The target is the energy transducer TonB from Flavobacteriaceae: VIDEVPVFPGCENESDEEAKKKCMSSGIANFVNSNFKVKEMREFAEVGMNRVIVQFKIDSTGQVVNAEARARSPELEAEAIRVVNALPKMEPGKQRGKEVGVMYSLPIVFQVGE

The starting design is an antibody Fv: VH: QVQLQQSGPGLVKPSGTLSLTCAVSGASIVDLVVLSWVRQSPGRGLEWIGGIQLGAGASYSPSLKSRVTMSVDQPKNQFSLHLTSVTAADTAVYYCARIQGEFEYWGQGTLVTVSS VL: DIQLTQSPSSLSVSVGDRVTITCRASQAIYEFLAWYQQKPGKAPKLLLYAASTLQSGVPSRFSGSGSGTDFTLTISSLQPEDFATYYCQHRNSKGFFGGGTKVEIK

Computed backbone of the complex, before any changes:
Amino acid sequence: VIDEVPVFPGCENESDEEAKKKCMSSGIANFVNSNFKVKEMREFAEVGMNRVIVQFKIDSTGQVVNAEARARSPELEAEAIRVVNALPKMEPGKQRGKEVGVMYSLPIVFQVGE
Amino acid sequence: QVQLQQSGPGLVKPSGTLSLTCAVSGASIVDLVVLSWVRQSPGRGLEWIGGIQLGAGASYSPSLKSRVTMSVDQPKNQFSLHLTSVTAADTAVYYCARIQGEFEYWGQGTLVTVSS
Amino acid sequence: DIQLTQSPSSLSVSVGDRVTITCRASQAIYEFLAWYQQKPGKAPKLLLYAASTLQSGVPSRFSGSGSGTDFTLTISSLQPEDFATYYCQHRNSKGFFGGGTKVEIK
């Protein structure tokens, strides 16, 4: 269990760690919404709902590193990794006052119509 | 806090059209949001009806696709389900859902009874 | 179309028991399987996605495993609030559900 969660840009003034975590999750979701190229990915996806799972680390400097993705196609995996690697630098998480790396799992969900 | 509030008639006559609306508060309907309808009847369990995404179109369950339409009203932050030519087999509790990344929220459920 | 078969269809168990529920897909779905909990009169609640990843706020006594066609949901030590019906769902493509497993008090 980590004492202080990473802080996404704009979440610095949230009242407690739970609020900062929710703010970070929303910030990441908004970033993905603006940056994931869903139209270009349609040909690499199934008709219907599609899910890409991206795992990455926010390291002790607040940088996103070690992004890996699982999806139906390598093109979807690569796009998810591209988007996550473009995330802004964050304030790192802390354990006992020391900056530490924190692992995240992020689902990206989209729909392809018939 | 995100909430989905369902509305629509709970009683529909056979051969009529079932129409339900799901209003989203606490979050906007944006591009990478999948909006779904699911129904549940005692004899059939949970049944996915379809999913829709703003600007990306819809897909529907094969068993229902000839009778179902979903739509998004982005200005009202709402999405809707229409199922035509209903029979008693369409009697069920209908749920809407909103999925964005790791966030998943469901409406409260609406019992729709198809009865003369 | 992908069919999901859950077993057992029901369980009678006591608080503290280890509970195991299985879901088998008619063809490979890799890790694209979700588990839901549903209590009477309530909407389903997402517990796990990608076969083994816990949804935020879900207690760690819930775990999932499997890939390909065979998947398992485990409750390590059942609590009173865990009496419910559990569904698996294939979350890619058309969103098909399993038939459900009712977990009820012995």
């Amino acid at each position: 269990v980590i004492d202080e969660v990473p802080v996404f840009p704009g979440c610095e003034n949230e009242s407690d760690e739970e609020a900062k975590k929710k703010c970070m999750s929303s910030g990441i979701a908004n970033f993905v919404n603006s940056n994931f190229k869903v139209k270009e990915m349609r040909e690499f996806a199934e008709v219907g709902m599609n899910r890409v799972i991206v795992q990455f680390k926010i390291d002790s400097t607040g940088q996103v590193v070690n992004a890996e993705a699982r999806a139906r196609s390598p093109e979807l995996e690569a796009e998810a990794i591209r988007v996550v690697n473009a995330l802004p630098k964050m304030e790192p998480g802390k354990q006992r006052g020391k900056e530490v790396g924190v692992m995240y799992s992020l689902p990206i969900v989209f729909q392809v119509g018939e | 806090q995100v909430q989905l509030q369902q509305s629509g008639p709970g009683l529909v006559k056979p051969s009529g059209t079932l129409s339900l609306t799901c209003a989203v508060s606490g979050a906007s309907i944006v591009d990478l949001v999948v909006l779904s309808w699911v129904r549940q009847s005692p004899g059939r369990g949970l049944e996915w009806i379809g999913g829709i995404q703003l600007g990306a179109g819809a897909s529907y369950s094969p068993s229902l696709k000839s009778r179902v339409t979903m739509s998004v009203d982005q200005p009202k932050n709402q999405f809707s389900l229409h199922l035509t030519s209903v029979t008693a087999a369409d009697t069920a509790v209908y749920y809407c859902a909103r999925i964005q990344g790791e966030f998943e929220y469901w409406g409260q459920g609406t019992l729709v009874t198809v009865s003369s | 179309d992908i069919q999901l078969t859950q077993s057992p269809s029901s369980l009678s168990v006591s608080v503290g028991d280890r509970v195991t529920i299985t879901c088998r897909a008619s063809q490979a779905i890799y890790e694209f399987l979700a588990w839901y909990q549903q209590k009477p009169g309530k909407a389903p609640k997402l517990l796990l996605y990608a076969a083994s990843t816990l949804q935020s706020g879900v207690p760690s006594r819930f775990s999932g495993s499997g890939s390909g066609t065979d998947f398992t949901l485990t409750i390590s030590s059942l609590q009173p609030e865990d009496f419910a019906t559990y569904y698996c769902q294939h979350r890619n493509s058309k969103g098909f559900f399993g038939g459900g497993t009712k977990v009820e008090i012995k």

All structures and outcomes here come from a prediction model, and none has been tested by experiment.

The first mutant carries H:G101I in CDR-H3 and is a poorer predicted binder than the starting design. (H: and L: mark the antibody's heavy and light chains, each numbered sequentially; unprefixed residues belong to the target.) The glycine only grazes R51, P107 and V109, and with isoleucine the model cannot place the antibody reliably. A branched side chain may not fit here, or the loop may need glycine's flexibility. The starting design remains the reference, the best design so far and the basis for the next mutant.

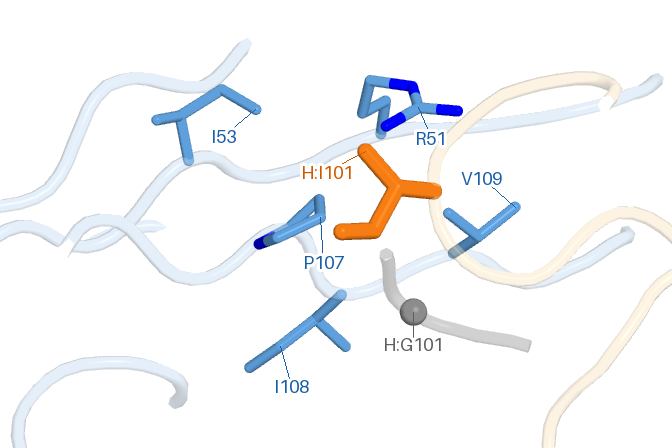
H:G101I laid onto the reference pose near R51, P107 and V109, with the old side chain gray, the new one orange and target residues blue. Each close-up shows one of several predicted models, with close polar atoms joined by dashes; the discussion ignores those that don't recur across predictions.

L:T53D, in CDR-L2, is predicted to be tolerated, with no real change in binding. Threonine brushes S105, and aspartate brushes both S105 and I53, while H:V34 loses contact with M49. The new charge finds no salt-bridge partner at what seems a peripheral position. The edit is not kept.

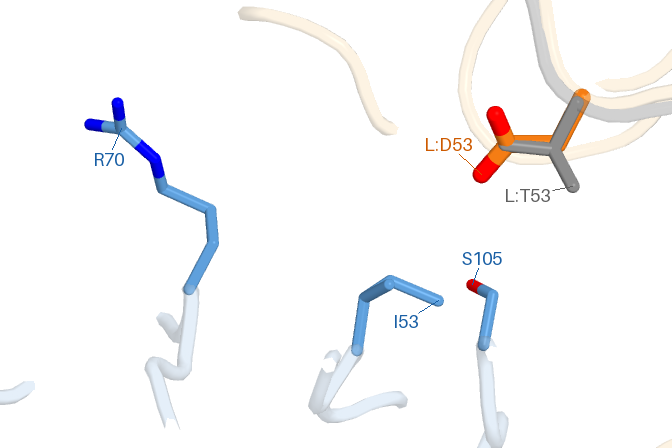
L:T53D with I53, R70 and S105.

With L:Y49Q, in the light-chain framework, computed binding goes up. Tyrosine rests against R51 and P107, whereas glutamine forms a hydrogen bond to R51. Nearby, L:F32 shifts from A71 to I53, L:A50 leaves I53, and L:R91 leaves M49. A slimmer, polar side chain plausibly suits the arginine better, though the rearrangement may also contribute. This mutant becomes the reference.

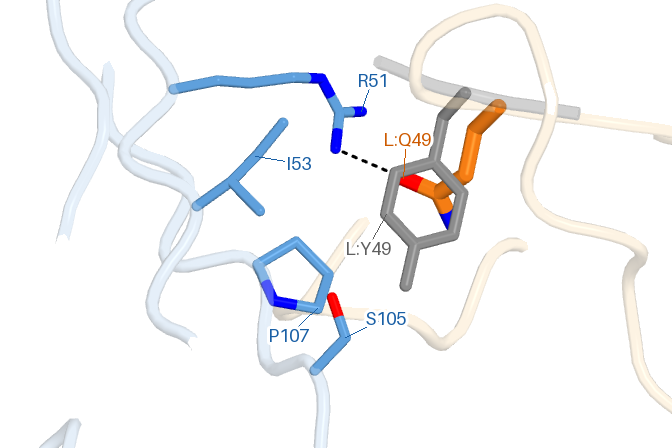
L:Y49Q with R51, I53, S105 and P107.

The edit H:A56E, in CDR-H2, is predicted to be advantageous. Alanine offers only a backbone hydrogen bond with G113. Glutamate keeps that bond, lies against V38 and forms a salt bridge with R42, while H:I99 gains contact with M49. The likely benefit is a side chain long enough to cross the valine and bring a negative charge to a basic part of the helix. The edit is carried forward.

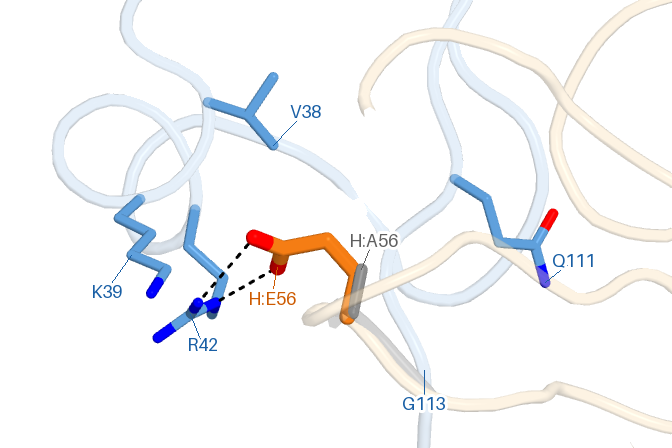
H:A56E with V38, K39, R42 and G113.

H:Q100L, in CDR-H3, makes the antibody far less likely to bind, by the model. Glutamine sits lightly against A29, N30 and N33 on the target's helix, and the leucine mutant has no dependable docked structure. Such slight contacts do not explain so large a loss, although a branched side chain could crowd its neighbours. The reference is unchanged.

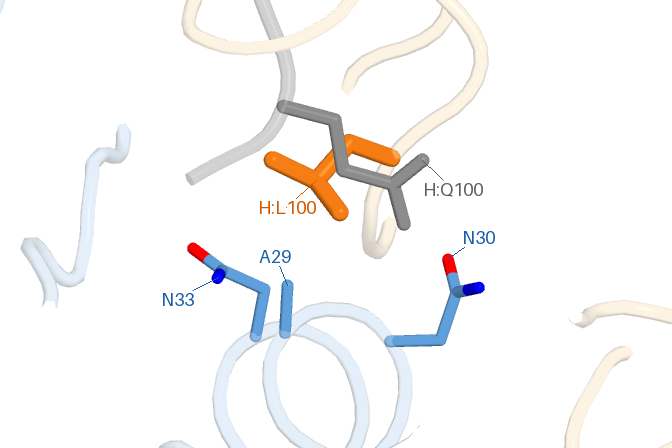
H:Q100L with A29, N30 and N33.

The next mutant combines H:Q53H in CDR-H2, H:F103S in CDR-H3 and L:K94R in CDR-L3, and the modelled interface deteriorates sharply. Histidine still touches Q111, but lacks glutamine's hydrogen bond to its backbone and the contact with F110. Serine gives up phenylalanine's hold on S25 and A29, and H:E102 loses its hydrogen bond to S25. Arginine preserves lysine's salt bridge with E114. The heavy-chain losses look the likelier causes, but no edit is tested alone, and all are discarded.

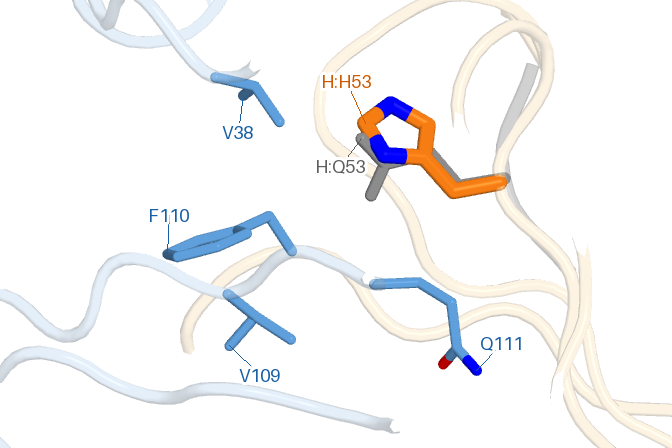
H:Q53H with V38, V109, F110 and Q111.

Together, H:E56L and H:Y60N in CDR-H2 and L:S93L in CDR-L3 give a much poorer predicted binder. H:L56 touches V38 and Q111 and keeps the backbone bond with G113, but cannot form the salt bridge with R42. H:N60 loses tyrosine's backbone hydrogen bond to E114. L:L93 retains the backbone bond with M49 and adds contact with E46. Elsewhere, H:G51 loses its bond to Q111, and H:S59 and H:K65 no longer press against E114. The grip on the target's C-terminal stretch appears to loosen, though the blame cannot be divided. None of these edits is kept.

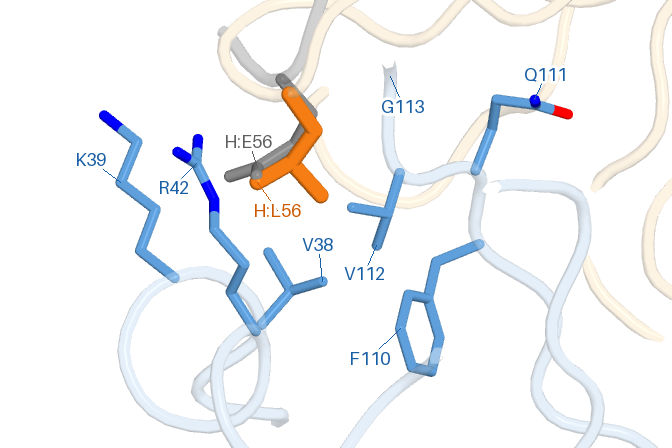
H:E56L with V38, K39, R42, Q111 and G113.

When H:L32G in CDR-H1 is combined with H:Q100L and L:S93G, the modelled interface improves. H:L32 lies against V32, N33, F36, V38 and F110, with a backbone hydrogen bond to N33; glycine merely skims N33, S34 and V109. H:L100 now settles against N30 and N33, which glutamine only grazed, and L:G93 keeps the backbone bond with M49. Since H:Q100L alone is predicted to be very damaging, its effect depends on its companions. Removing one leucine may make room for the other near N33, although this mutant cannot assign credit. All three edits enter the reference.

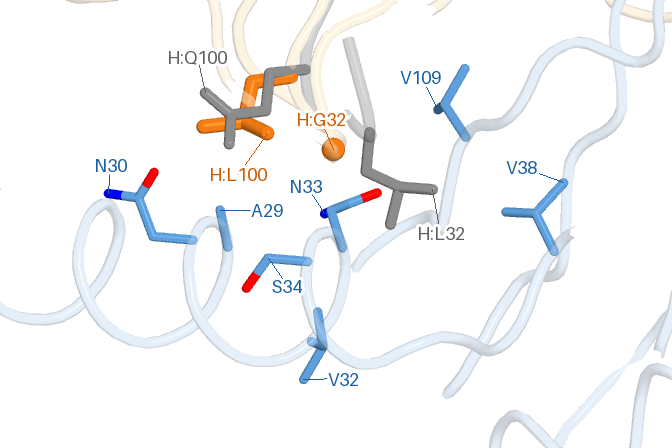
H:L32G and H:Q100L with N30, V32, N33, S34 and V38.

Computed binding goes down steeply with H:S59E in CDR-H2 plus H:I99V and H:L100F in CDR-H3. In the reference, H:S59 hydrogen-bonds to Q111 and touches E114, H:I99 meets V109, and H:L100 meets N30 and N33. The mutant yields no trustworthy complex. Glutamate might repel E114, valine might fall short of V109, and phenylalanine might be too bulky, but these possibilities cannot be separated. The reference stands.

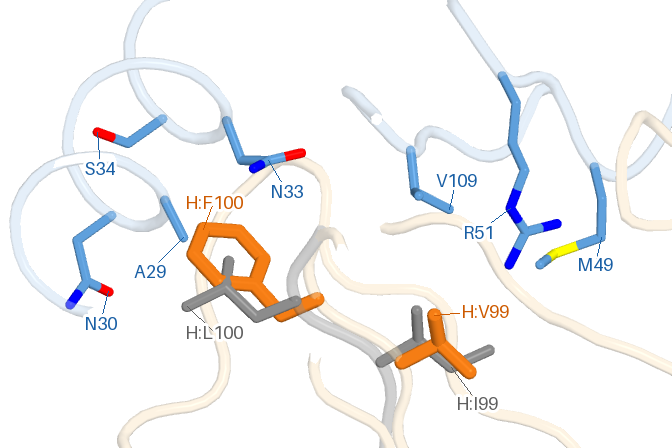
H:L100F and H:I99V laid onto the reference pose near N30, N33 and V109.

The combination of H:E56D with the CDR-H3 edits H:G101D and H:E104N is predicted to be severely damaging. In the current reference, H:E56 lies against V38 and takes K39 as its salt-bridge partner, H:G101 grazes N33, P107 and V109, and H:E104 has no consistent contact. After the edits, the model finds no convincing placement. Aspartate may be too short at H:56, and at H:101 it puts a charge beside nonpolar residues, at a position where isoleucine also fared badly. Neither explanation is isolated, and the edits are dropped.

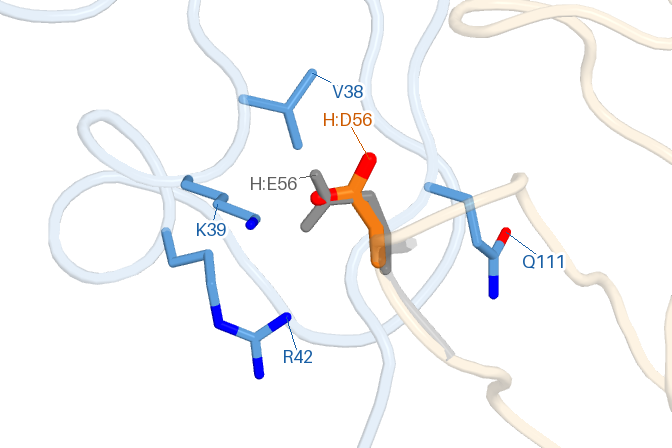
H:E56D with V38, K39, R42 and Q111.

Restoring the original leucine with H:G32L makes the antibody much less likely to bind, by the model. Glycine has only faint contact with N33, S34 and V109, yet replacing it leaves the docking uncertain. Leucine was accommodated here alongside H:Q100, but both mutants that pair H:L32 with H:L100 fare very badly. This supports the inference that the leucines compete for space, and that glycine is valuable for the room it leaves. H:G32 stays.

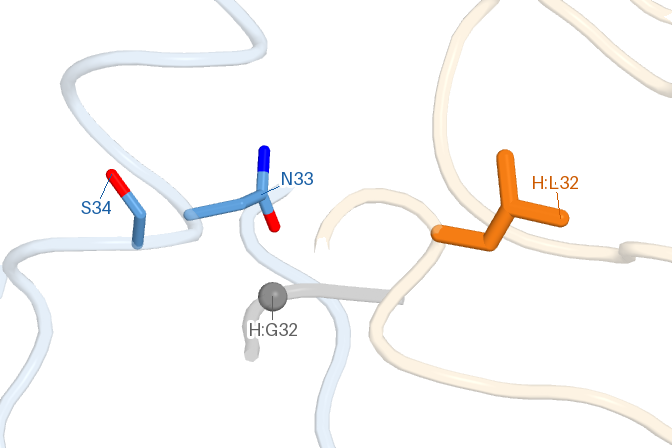
H:G32L laid onto the reference pose near N33 and S34.

H:Y60H leaves computed binding about level. Both residues hydrogen-bond to E114 through the backbone, so exchanging one ring for another plausibly matters little. The bond was lost in the mutant containing H:Y60N, however, so it may not survive every substitution. The reference keeps tyrosine.

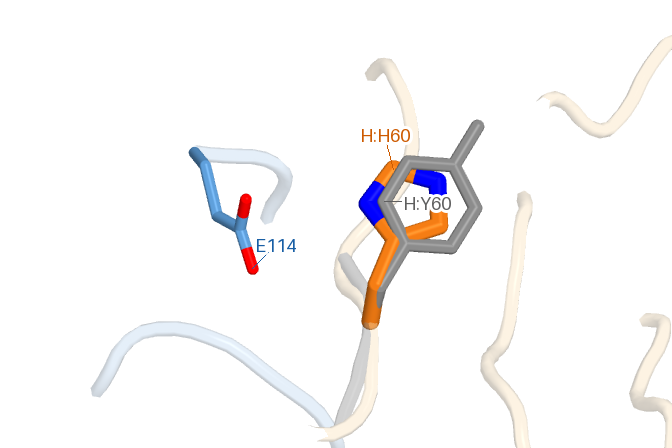
H:Y60H with E114.

With L:G93I, the modelled interface deteriorates. Isoleucine keeps glycine's backbone bond with M49 and adds contact with E46, and H:I99 regains M49. However, H:V34 loses M49, and the neighbouring L:K94 loses its salt bridge with E114. Bulk here may displace more useful interactions, a reading consistent with the earlier mutant containing L:S93L. Glycine is retained.

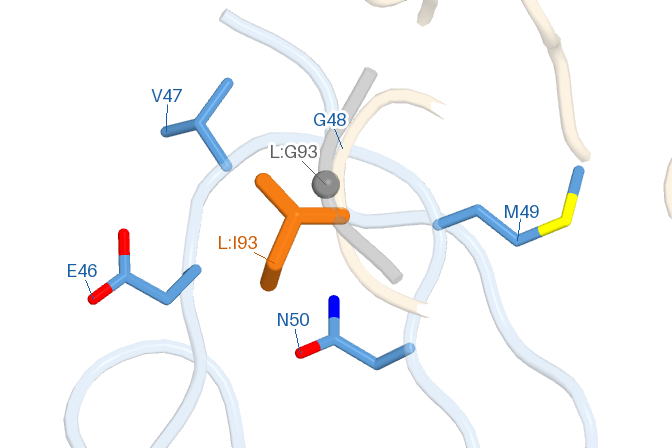
L:G93I with E46, V47, G48 and M49.

In CDR-L1, L:F32W is predicted to be tolerated, with binding essentially unchanged. Tryptophan lies against R51 and I53 just as phenylalanine does. Either aromatic ring seems able to cover this patch, and the larger one finds no new partner. The edit is not adopted.

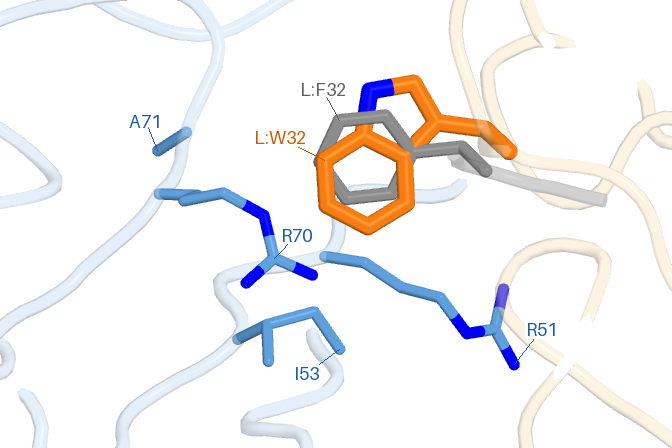
L:F32W with R51, I53, R70 and A71.

H:G51R, in CDR-H2, gives a far poorer predicted binder. Glycine makes a backbone hydrogen bond to Q111, and with arginine the model no longer settles on a binding arrangement. The close approach of Q111 probably leaves no room for a long, charged side chain. The reference is unchanged.

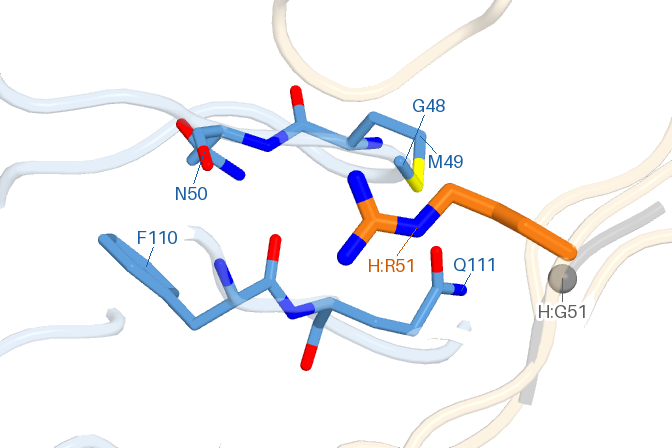
H:G51R laid onto the reference pose near M49, F110 and Q111.

For H:V34N, in CDR-H1, computed binding goes down sharply. Valine nestles among M49, V109, F110 and Q111, whereas the asparagine mutant cannot be docked with confidence. The residues are similar in size, so the likely cost is burying a polar amide against a largely hydrophobic surface. Valine remains.

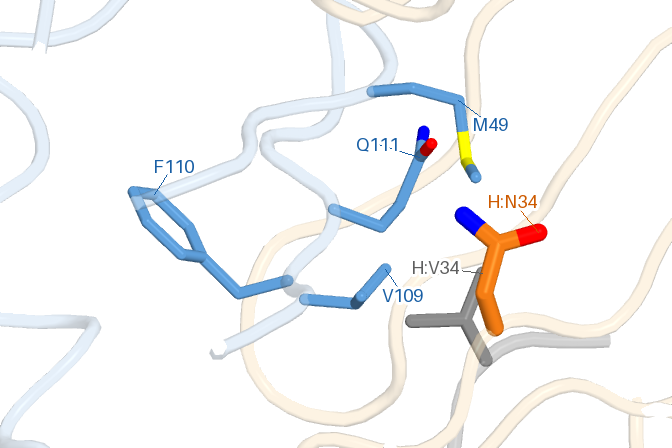
H:V34N laid onto the reference pose near M49, V109, F110 and Q111.

A mutant carrying H:G101P, L:A50S in CDR-L2 and L:R91N in CDR-L3 is much less likely to bind, by the model. Proline makes firmer contact with P107 than glycine does, and serine touches I53 as alanine does. Asparagine keeps arginine's contact and backbone hydrogen bond with R51 while removing a positive charge from beside it. These changes look harmless or helpful, but H:Q53 loses F110, H:I99 loses V109 and H:L100 loses N30. Proline may distort CDR-H3, in keeping with the poor showing of every mutant that replaces H:G101, though the light-chain edits could contribute. The edits are discarded.

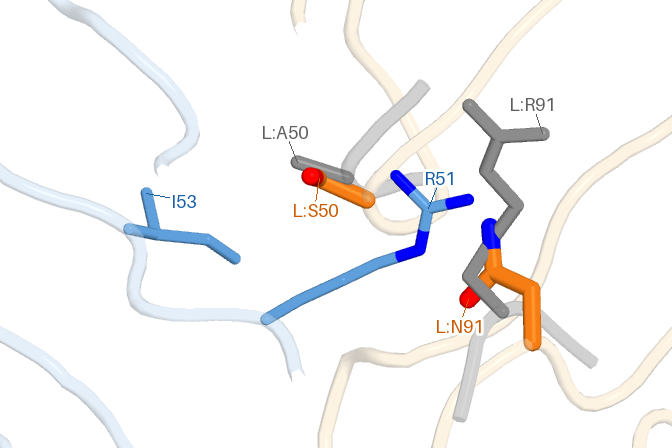
L:R91N and L:A50S with R51 and I53.

The best design overall carries H:L32G, H:A56E, H:Q100L, L:Y49Q and L:S93G. It is a far better predicted binder than the starting design, with a confidently modelled interface: VH: QVQLQQSGPGLVKPSGTLSLTCAVSGASIVDGVVLSWVRQSPGRGLEWIGGIQLGEGASYSPSLKSRVTMSVDQPKNQFSLHLTSVTAADTAVYYCARILGEFEYWGQGTLVTVSS VL: DIQLTQSPSSLSVSVGDRVTITCRASQAIYEFLAWYQQKPGKAPKLLLQAASTLQSGVPSRFSGSGSGTDFTLTISSLQPEDFATYYCQHRNGKGFFGGGTKVEIK

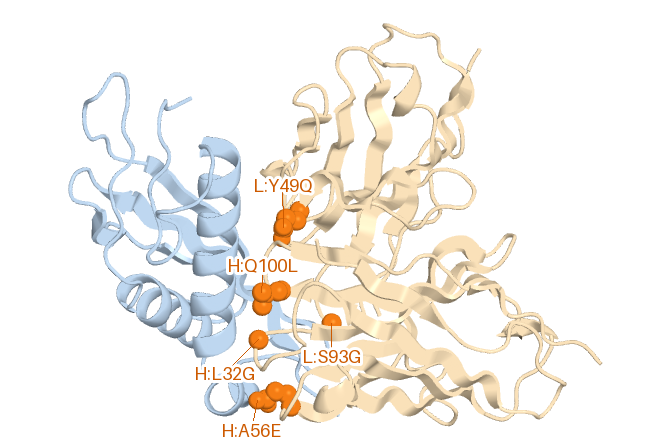
The final complex, with the target pale blue, the binder pale orange and side chains that differ from the start shown as orange spheres.

The predictions favor a binder that covers the target's strand residues M49, V109 and F110 with compact hydrophobic side chains, as H:V34 and H:I99 do. Around this core, CDR-H2 holds the stretch from Q111 to E114 through backbone bonds at H:G51, H:E56, H:A58 and H:Y60 and the polar side chains of H:Q53 and H:S59. Complementary charges line the edges: H:E56 faces K39 or R42, L:K94 and H:K65 face E114, and L:E31 faces R70.

Along the helix, the favored arrangement places H:F103 against S25, S26 and A29, and H:L100 against N30 and N33, provided H:32 is glycine. On the light chain, the model accepts either phenylalanine or tryptophan at L:32, over R51 and I53. It prefers glutamine to tyrosine at L:49, although in the final complex that glutamine rests against P107 without its earlier hydrogen bond to R51.

The predictions argue against a polar amide at H:34, leucines at both H:32 and H:100, and bulky replacements for the glycines at H:51, H:101 and L:93. At these positions, leaving room appears to matter more than adding contact.